# Side-chain edits in a minibinder against a Williamsia WXG100 protein

Target, a WXG100 family type VII secretion target from Williamsia: MPPEEDLKVTSSDLRHAAQQLSGWETDVSVAASKAETDLQSRSGGWVGDSKKALEKAIGELREHKGSVTSRLTRESKNINNAADRYAKTEKKNAEKIATADHGNKPKLNMDH

Starting binder, 75 residues: MSEEEVKEKVEKIAEKFEKEARKAKKEGNAEKEAAAIVEGVLEVILLFIGSPYLLKAMKEFTKKVLKFIDEHPSQ

Co-folded model of the target and the binder:
């Protein structure tokens, strides 16, 4: 097994990715809410089929906003849970290496 | 992403919206027109997620939606 010279996935990398997804959830929420607000601000001056379409779009936008943001939150949580598992493995591996180093420190006793 | 790339991508989304919305208005199909608006909004989200330009792109797209509806009144 080669040394870890290349990139490897760590618990810290996963937590950073989860934080990115959480930030994206906020960005989507702000952007979608702005669209909703802009469309609503114009709805009062509209009549007929155009107003009907605008009101339907606002309702559907609200629904899809919730769907997208819920998925981003769920994925962020899932990645944090994975990071917890990686941290557990990293800790176990560090303990194994420390124990192996302690056992491999002795002088050359095998000359006997 | 450059501001020119943002404008170009929003124009493409807006053209797709306008094509579908014109068709929906000719058919008298408010559901289809609403779907075109929502699809455009979702496409802006998907294309600009992770970009600092998401809100700007959304503002530009919704402005084009409202302009289109003003220019093509039903009744």
């Amino acid at each position: 097994m080669p040394p870890e010279e290349d990139l490897k996935v760590t618990s810290s990398d996963l937590r950073h990715a989860a934080q990115q997804l959480s930030g994206w959830e906020t960005d989507v929420s702000v952007a979608a809410s702005k669209a909703e607000t802009d469309l609503q601000s114009r709805s009062g001056g509209w009549v007929g089929d155009s107003k009907k379409a605008l009101e339907k779009a606002i309702g559907e936008l609200r629904e899809h906003k919730g769907s997208v943001t819920s998925r981003l939150t769920r994925e962020s949580k899932n990645i944090n849970n994975a990071a917890d598992r990686y941290a557990k493995t990293e800790k176990k591996n560090a303990e194994k290496i420390a124990t192996a180093d302690h056992g491999n420190k002795p002088k050359l006793n095998m000359d006997h | 992403m450059s501001e020119e790339e943002v404008k170009e991508k929003v124009e493409k989304i807006a053209e797709k919206f306008e094509k579908e919305a014109r068709k929906a208005k000719k058919e008298g199909n408010a559901e289809k027109e609403a779907a075109a608006i929502v699809e455009g909004v979702l496409e802006v989200i998907l294309l600009f997620i992770g970009s600092p330009y998401l809100l700007k792109a959304m503002k530009e797209f919704t402005k084009k939606v409202l302009k289109f509806i003003d220019e093509h009144p039903s009744q």

The site is a largely helical surface spanning target W24 to L72. Binder helix 2 lies along target A53 to H64, helix 3 runs from target D27 to the W46 loop, and the binder's connecting loop meets target W24. All structures and binding outcomes here are computed, not measured. Each variant is built on the baseline, the best design up to that point.

## The helices and their connecting loop

According to the prediction, I45Q, I49M and L54I together make the binder far worse at holding the target. In the baseline, all three binder residues pack around target V28, with I49 also reaching target W24 and L72. The variant has no reliable pose. Adding a polar amide to this nonpolar cluster while reshaping its neighbors may disrupt it.

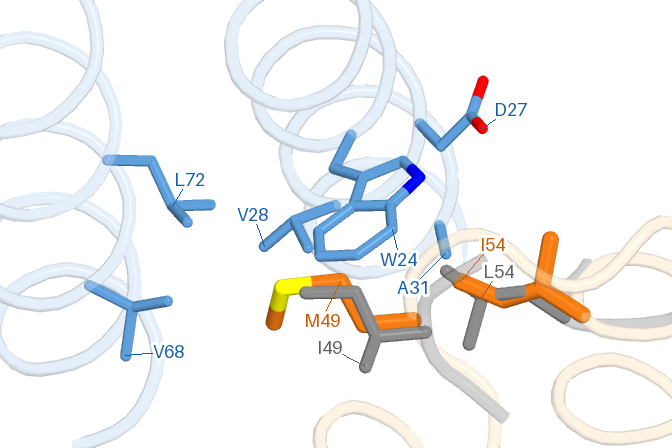
I49M and L54I, overlaid on the baseline pose near target W24, V28 and A31, with old side chains gray, new ones orange and target residues blue. Each close-up shows one of several predicted models, with close polar atoms joined by dashes; only those that persist from model to model count as bonds in the text.

Of the baseline and the K25I, E31K, M58L variant, the better predicted binder is the baseline, by far. Binder K25 had hydrogen-bonded to target S50, E31 had formed a salt bridge with target K56, and M58 had rested on target A31 and A35. The variant cannot be placed with confidence. Removing both polar interactions and setting lysine opposite lysine are plausible causes.

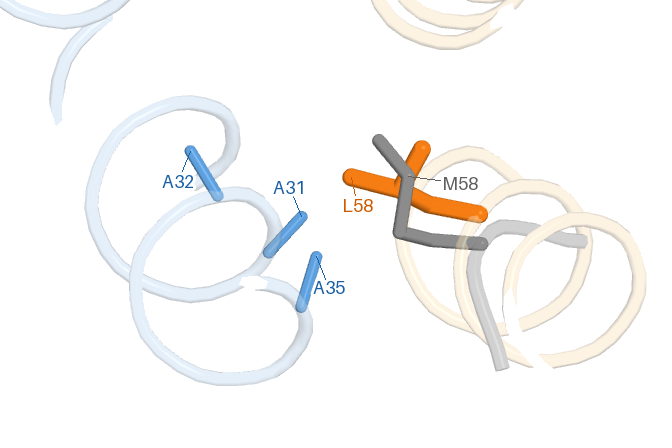
M58L beside target A31, A32 and A35.

Applied to this binder, A34F, V38T and M58V are predicted to be beneficial for binding. Binder position 34 trades target K56 and A57 for W46, A53 and L54, a hydrophobic patch that a large ring may fill better than a methyl group. Binder T38 keeps target A57 and adds L61, while the shorter V58 keeps only target A31. Binder I45 gains target A32. The individual contributions are unresolved, and all three edits carry forward.

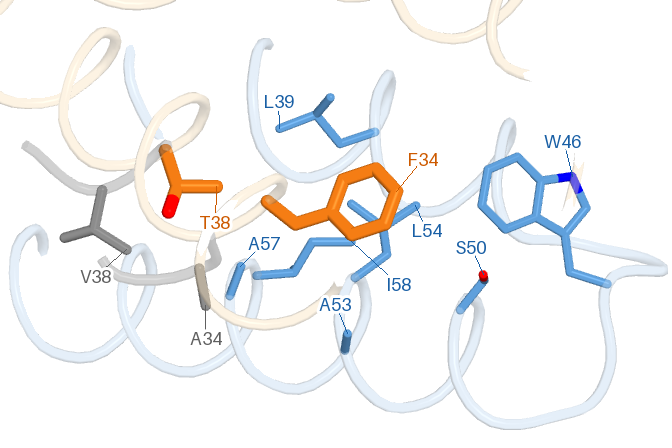
A34F and V38T near target W46, A53, L54 and A57.

With V41Y, I49L and G50W included, the binder is expected to underperform the baseline. Binder Y41 extends from target L61 to A35 and L39, and W50 settles against target W24, but L49 only grazes the W24 and V28 that isoleucine held. Elsewhere contacts come and go, with binder I45 losing target A32 and binder L54 losing target A31. The added bulk may unsettle the existing fit.

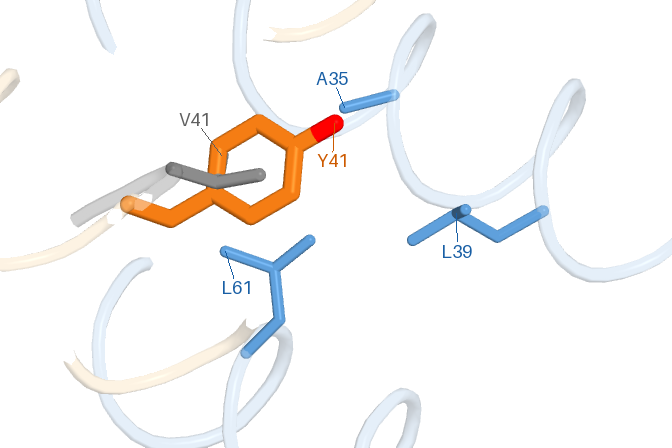
V41Y among target A35, L39 and L61.

## The first turns of helix 2

The prediction has A30M making the binder better at holding the target. Alanine only brushes target A53, whereas methionine lies against both A53 and S50. A longer side chain appears to bridge a gap at this edge of the site. M30 joins the baseline.

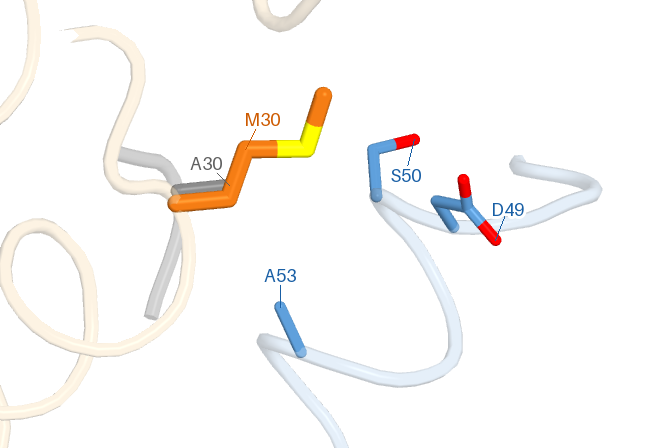
A30M beside target D49, S50 and A53.

Between the baseline and the F34I, L55F, I69M variant, the better computed binder is the variant. Binder I34 retains target W46, A53 and L54 and adds S50, while F55 adds target D27 to V30 and A31. Binder M69 reaches beyond target W46 to R42 and L54, and binder V65 and L66 gain target L39. Fuller nonpolar packing around the tryptophan may explain the gain, though no edit is isolated here. All three are retained.

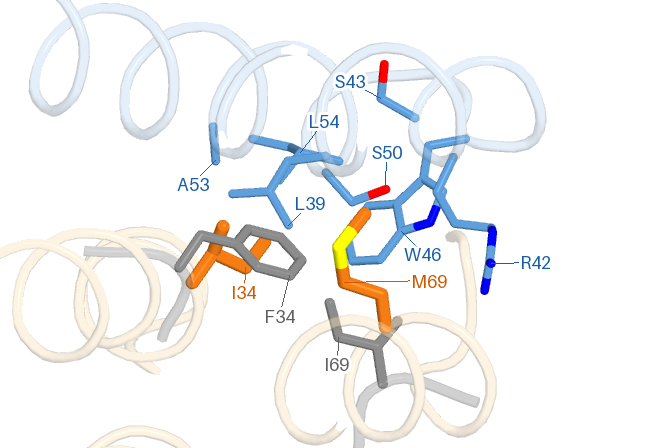
F34I and I69M around target R42, W46, S50 and L54.

E31P is predicted to be severely detrimental to binding. The salt bridge to target K56 gives way to a nonpolar contact with target A53. Proline has no charge to offer the lysine and may also distort binder helix 2.

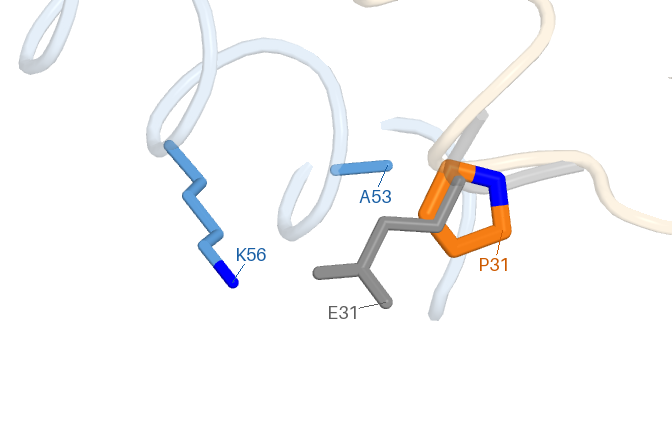
E31P beside target A53 and K56.

As long as E31F is included, the binder is expected to fall far short of the baseline. The bridge to target K56 is again removed, and no dependable pose emerges. Phenylalanine tolerates a helix much better than proline does, so the missing negative charge is the likeliest common cause, consistent with the earlier variant containing E31K.

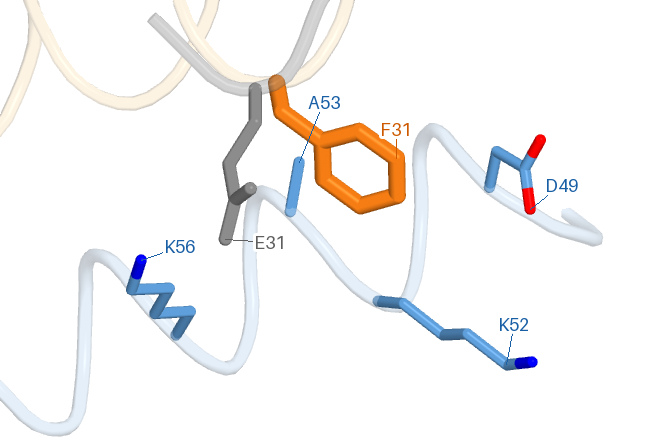
E31F near target D49, K52, A53 and K56.

According to the prediction, I34T weakens the binder's hold. Threonine still meets target W46, A53 and L54 but loses S50, and binder L66 leaves target L39. New hydrogen bonds, from binder T34 and T38 to the backbone of target A53 and A57 respectively, do not compensate. This patch seems to prefer a larger hydrophobic side chain.

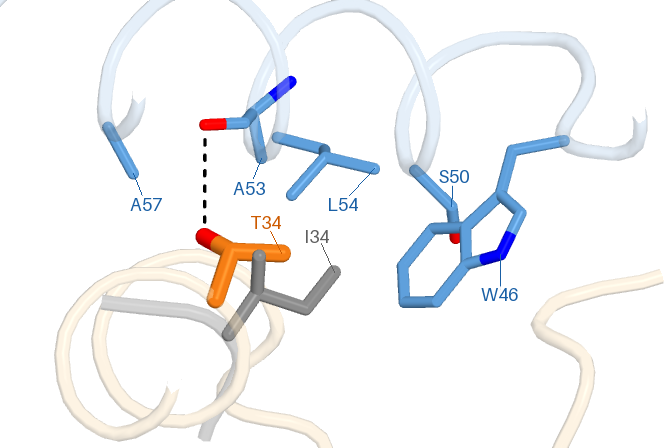
I34T among target W46, S50, A53 and L54.

## Helix 3 and the C-terminal tail

Comparing the baseline with the F55I, L66V, D70E variant, the prediction strongly favors the baseline. Binder I55 keeps only target V30, losing D27 and A31, and V66 keeps only target R42, losing D38 and L39. Binder E70 forms no lasting contact, so the salt bridge to target R42 disappears even though the charge is conserved. Side-chain shape and reach probably matter along this helix, but the loss cannot be assigned to one edit.

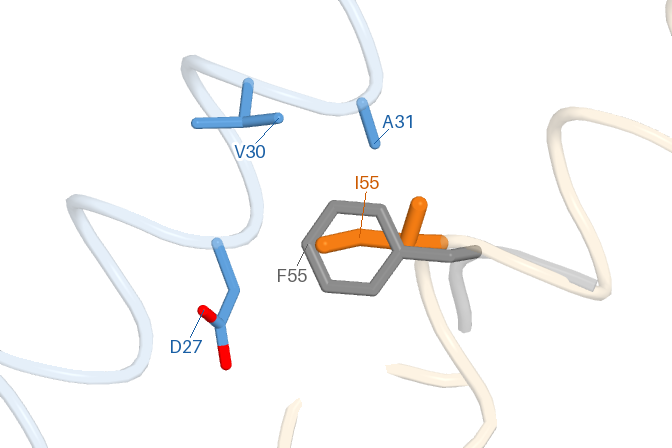
F55I beside target D27, V30 and A31.

Applied to the binder's tail, H72M is predicted to be detrimental to binding. Both residues lie against target W46, and the only contact lost is the distant one between binder T38 and target L61. A flat ring may suit the tryptophan better, but the contacts do not clearly explain the result.

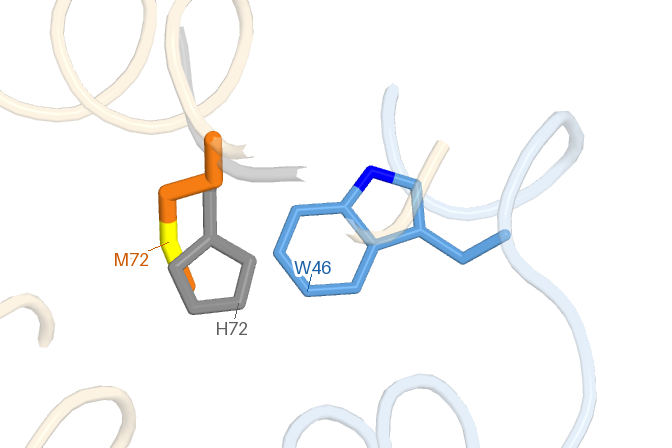
H72M beside target W46.

With A35L, L54K and F55E included, the binder is expected to perform far below the baseline. Binder A35 had only skimmed target A57, while L54 and F55 had covered target D27, V28, V30 and A31. The variant's placement is uncertain. Two charges on this mostly nonpolar patch are probably costly, and glutamate may be repelled by target D27.

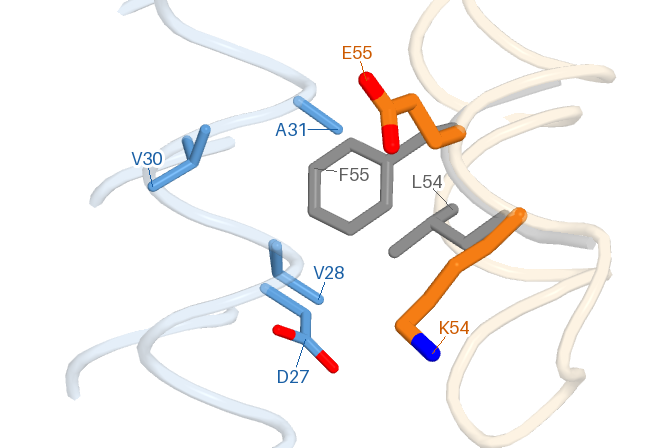
L54K and F55E, overlaid on the baseline pose near target D27, V28, V30 and A31.

In the prediction, L66D, H72I and S74L make the binder much worse at holding the target. Binder D66 forms a salt bridge with target R42 but gives up leucine's packing on target D38, L39 and R42, and binder V65 also loses that L39. Binder I72 no longer holds target W46. Binder L74 still does, but the backbone hydrogen bond to target S50 is gone. The new ion pair seems a poor exchange for these combined losses.

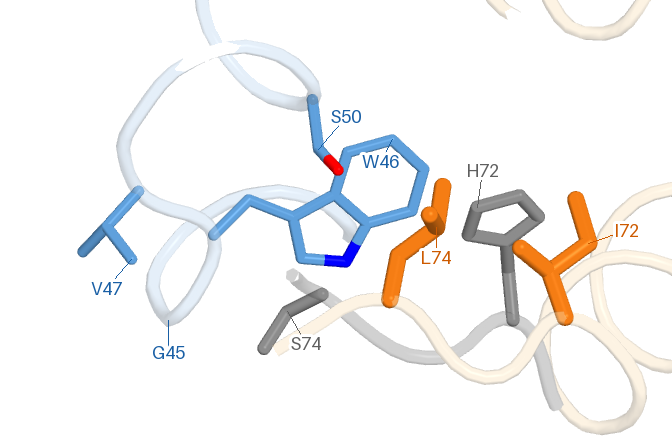
S74L and H72I near target W46, V47 and S50.

## Helix 2 and the turn into helix 3

Of the baseline and the T38S variant, the better predicted binder is the baseline, by a wide margin. Threonine packs against target A57 and L61, whereas the serine variant yields no trustworthy pose. Serine keeps the hydroxyl but lacks the methyl group, which suggests that the branched shape, shared with the original valine, is what matters.

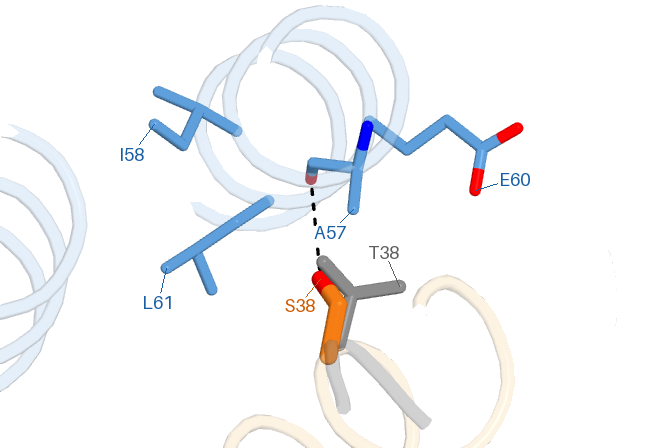
T38S near target A57, I58, E60 and L61.

Together, I49L, L54Y and Q75E are predicted to be strongly detrimental to binding. Binder I49 and L54 had flanked target V28, while Q75 had hardly reached target V47. No convincing pose remains to inspect. Tyrosine may be too large for the space beside target V28 and A31, although I49L also appears in an earlier weaker variant.

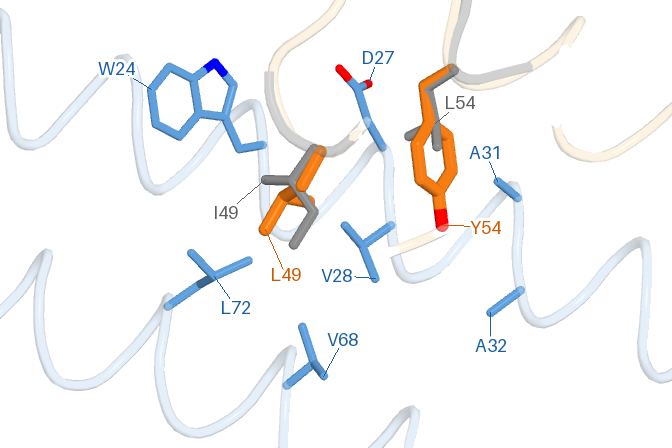
L54Y and I49L, overlaid on the baseline pose near target W24, D27, V28 and A31.

As long as M30N is included, the binder is expected to track the baseline closely. Methionine's packing, by now on target D49 and S50, is replaced by a hydrogen bond to S50. Either way of reaching this polar edge appears to serve. The baseline keeps M30.

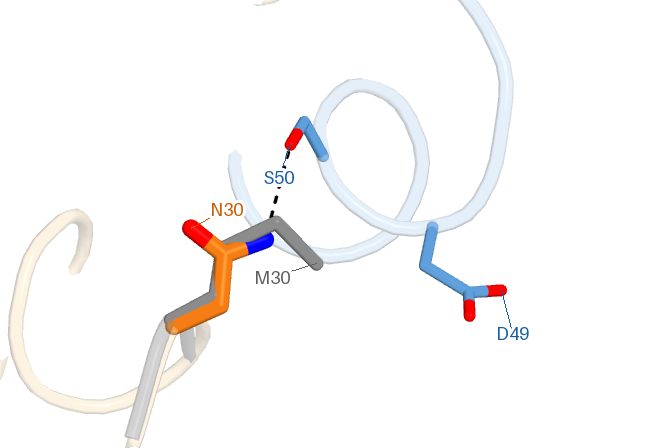
M30N beside target D49 and S50.

According to the prediction, F55L makes the binder no better or worse at holding the target. Leucine gives up target D27 but keeps V30 and A31, apparently the contacts that count. This reversion suggests that the earlier gain from F34I, L55F and I69M owes more to positions 34 and 69. The baseline keeps F55.

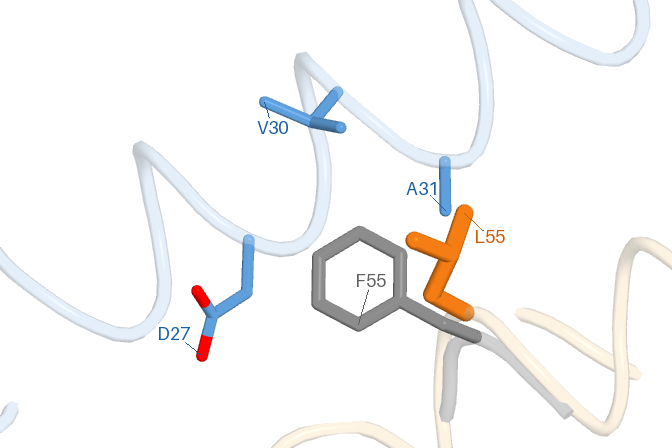
F55L beside target D27, V30 and A31.

## The final interface

The best design carries A30M, A34I, V38T, L55F, M58V and I69M. It is predicted to bind far better than the start, with a confidently modelled interface.

Final binder: MSEEEVKEKVEKIAEKFEKEARKAKKEGNMEKEIAAITEGVLEVILLFIGSPYLFKAVKEFTKKVLKFMDEHPSQ

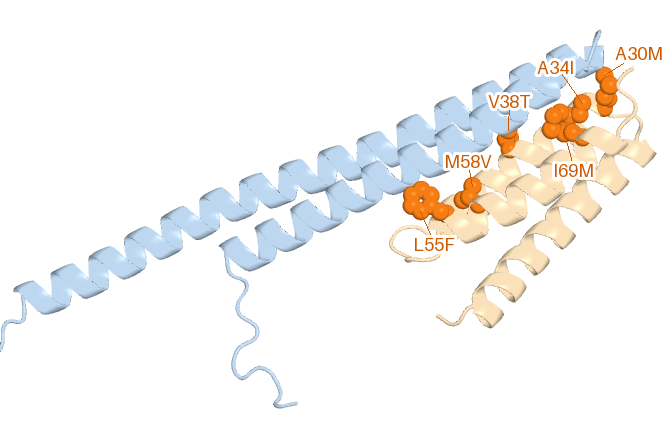
The final complex, with the target pale blue, the binder pale orange and the side chains that differ from the start as orange spheres.

The predictions favor a mostly nonpolar binder face with a few well-placed polar groups. Single edits give the clearest guidance: glutamate at binder 31 opposite target K56, a sizable hydrophobic residue at 34 against target W46, A53 and L54, threonine over serine at 38 against target A57 and L61, and histidine over methionine at 72. Binder 30 accepts methionine or asparagine to reach target S50, and 55 accepts leucine or phenylalanine over target V30 and A31.

Combined edits suggest, less firmly, keeping binder I45, I49 and L54 around target V28, binder L66 on target L39, binder M69 by target W46, and binder D70 paired with target R42. The predictions argue against removing the charge at 31, shrinking 34 or 38, crowding the connecting loop, or trading hydrophobic packing at 54, 55 and 66 for charge.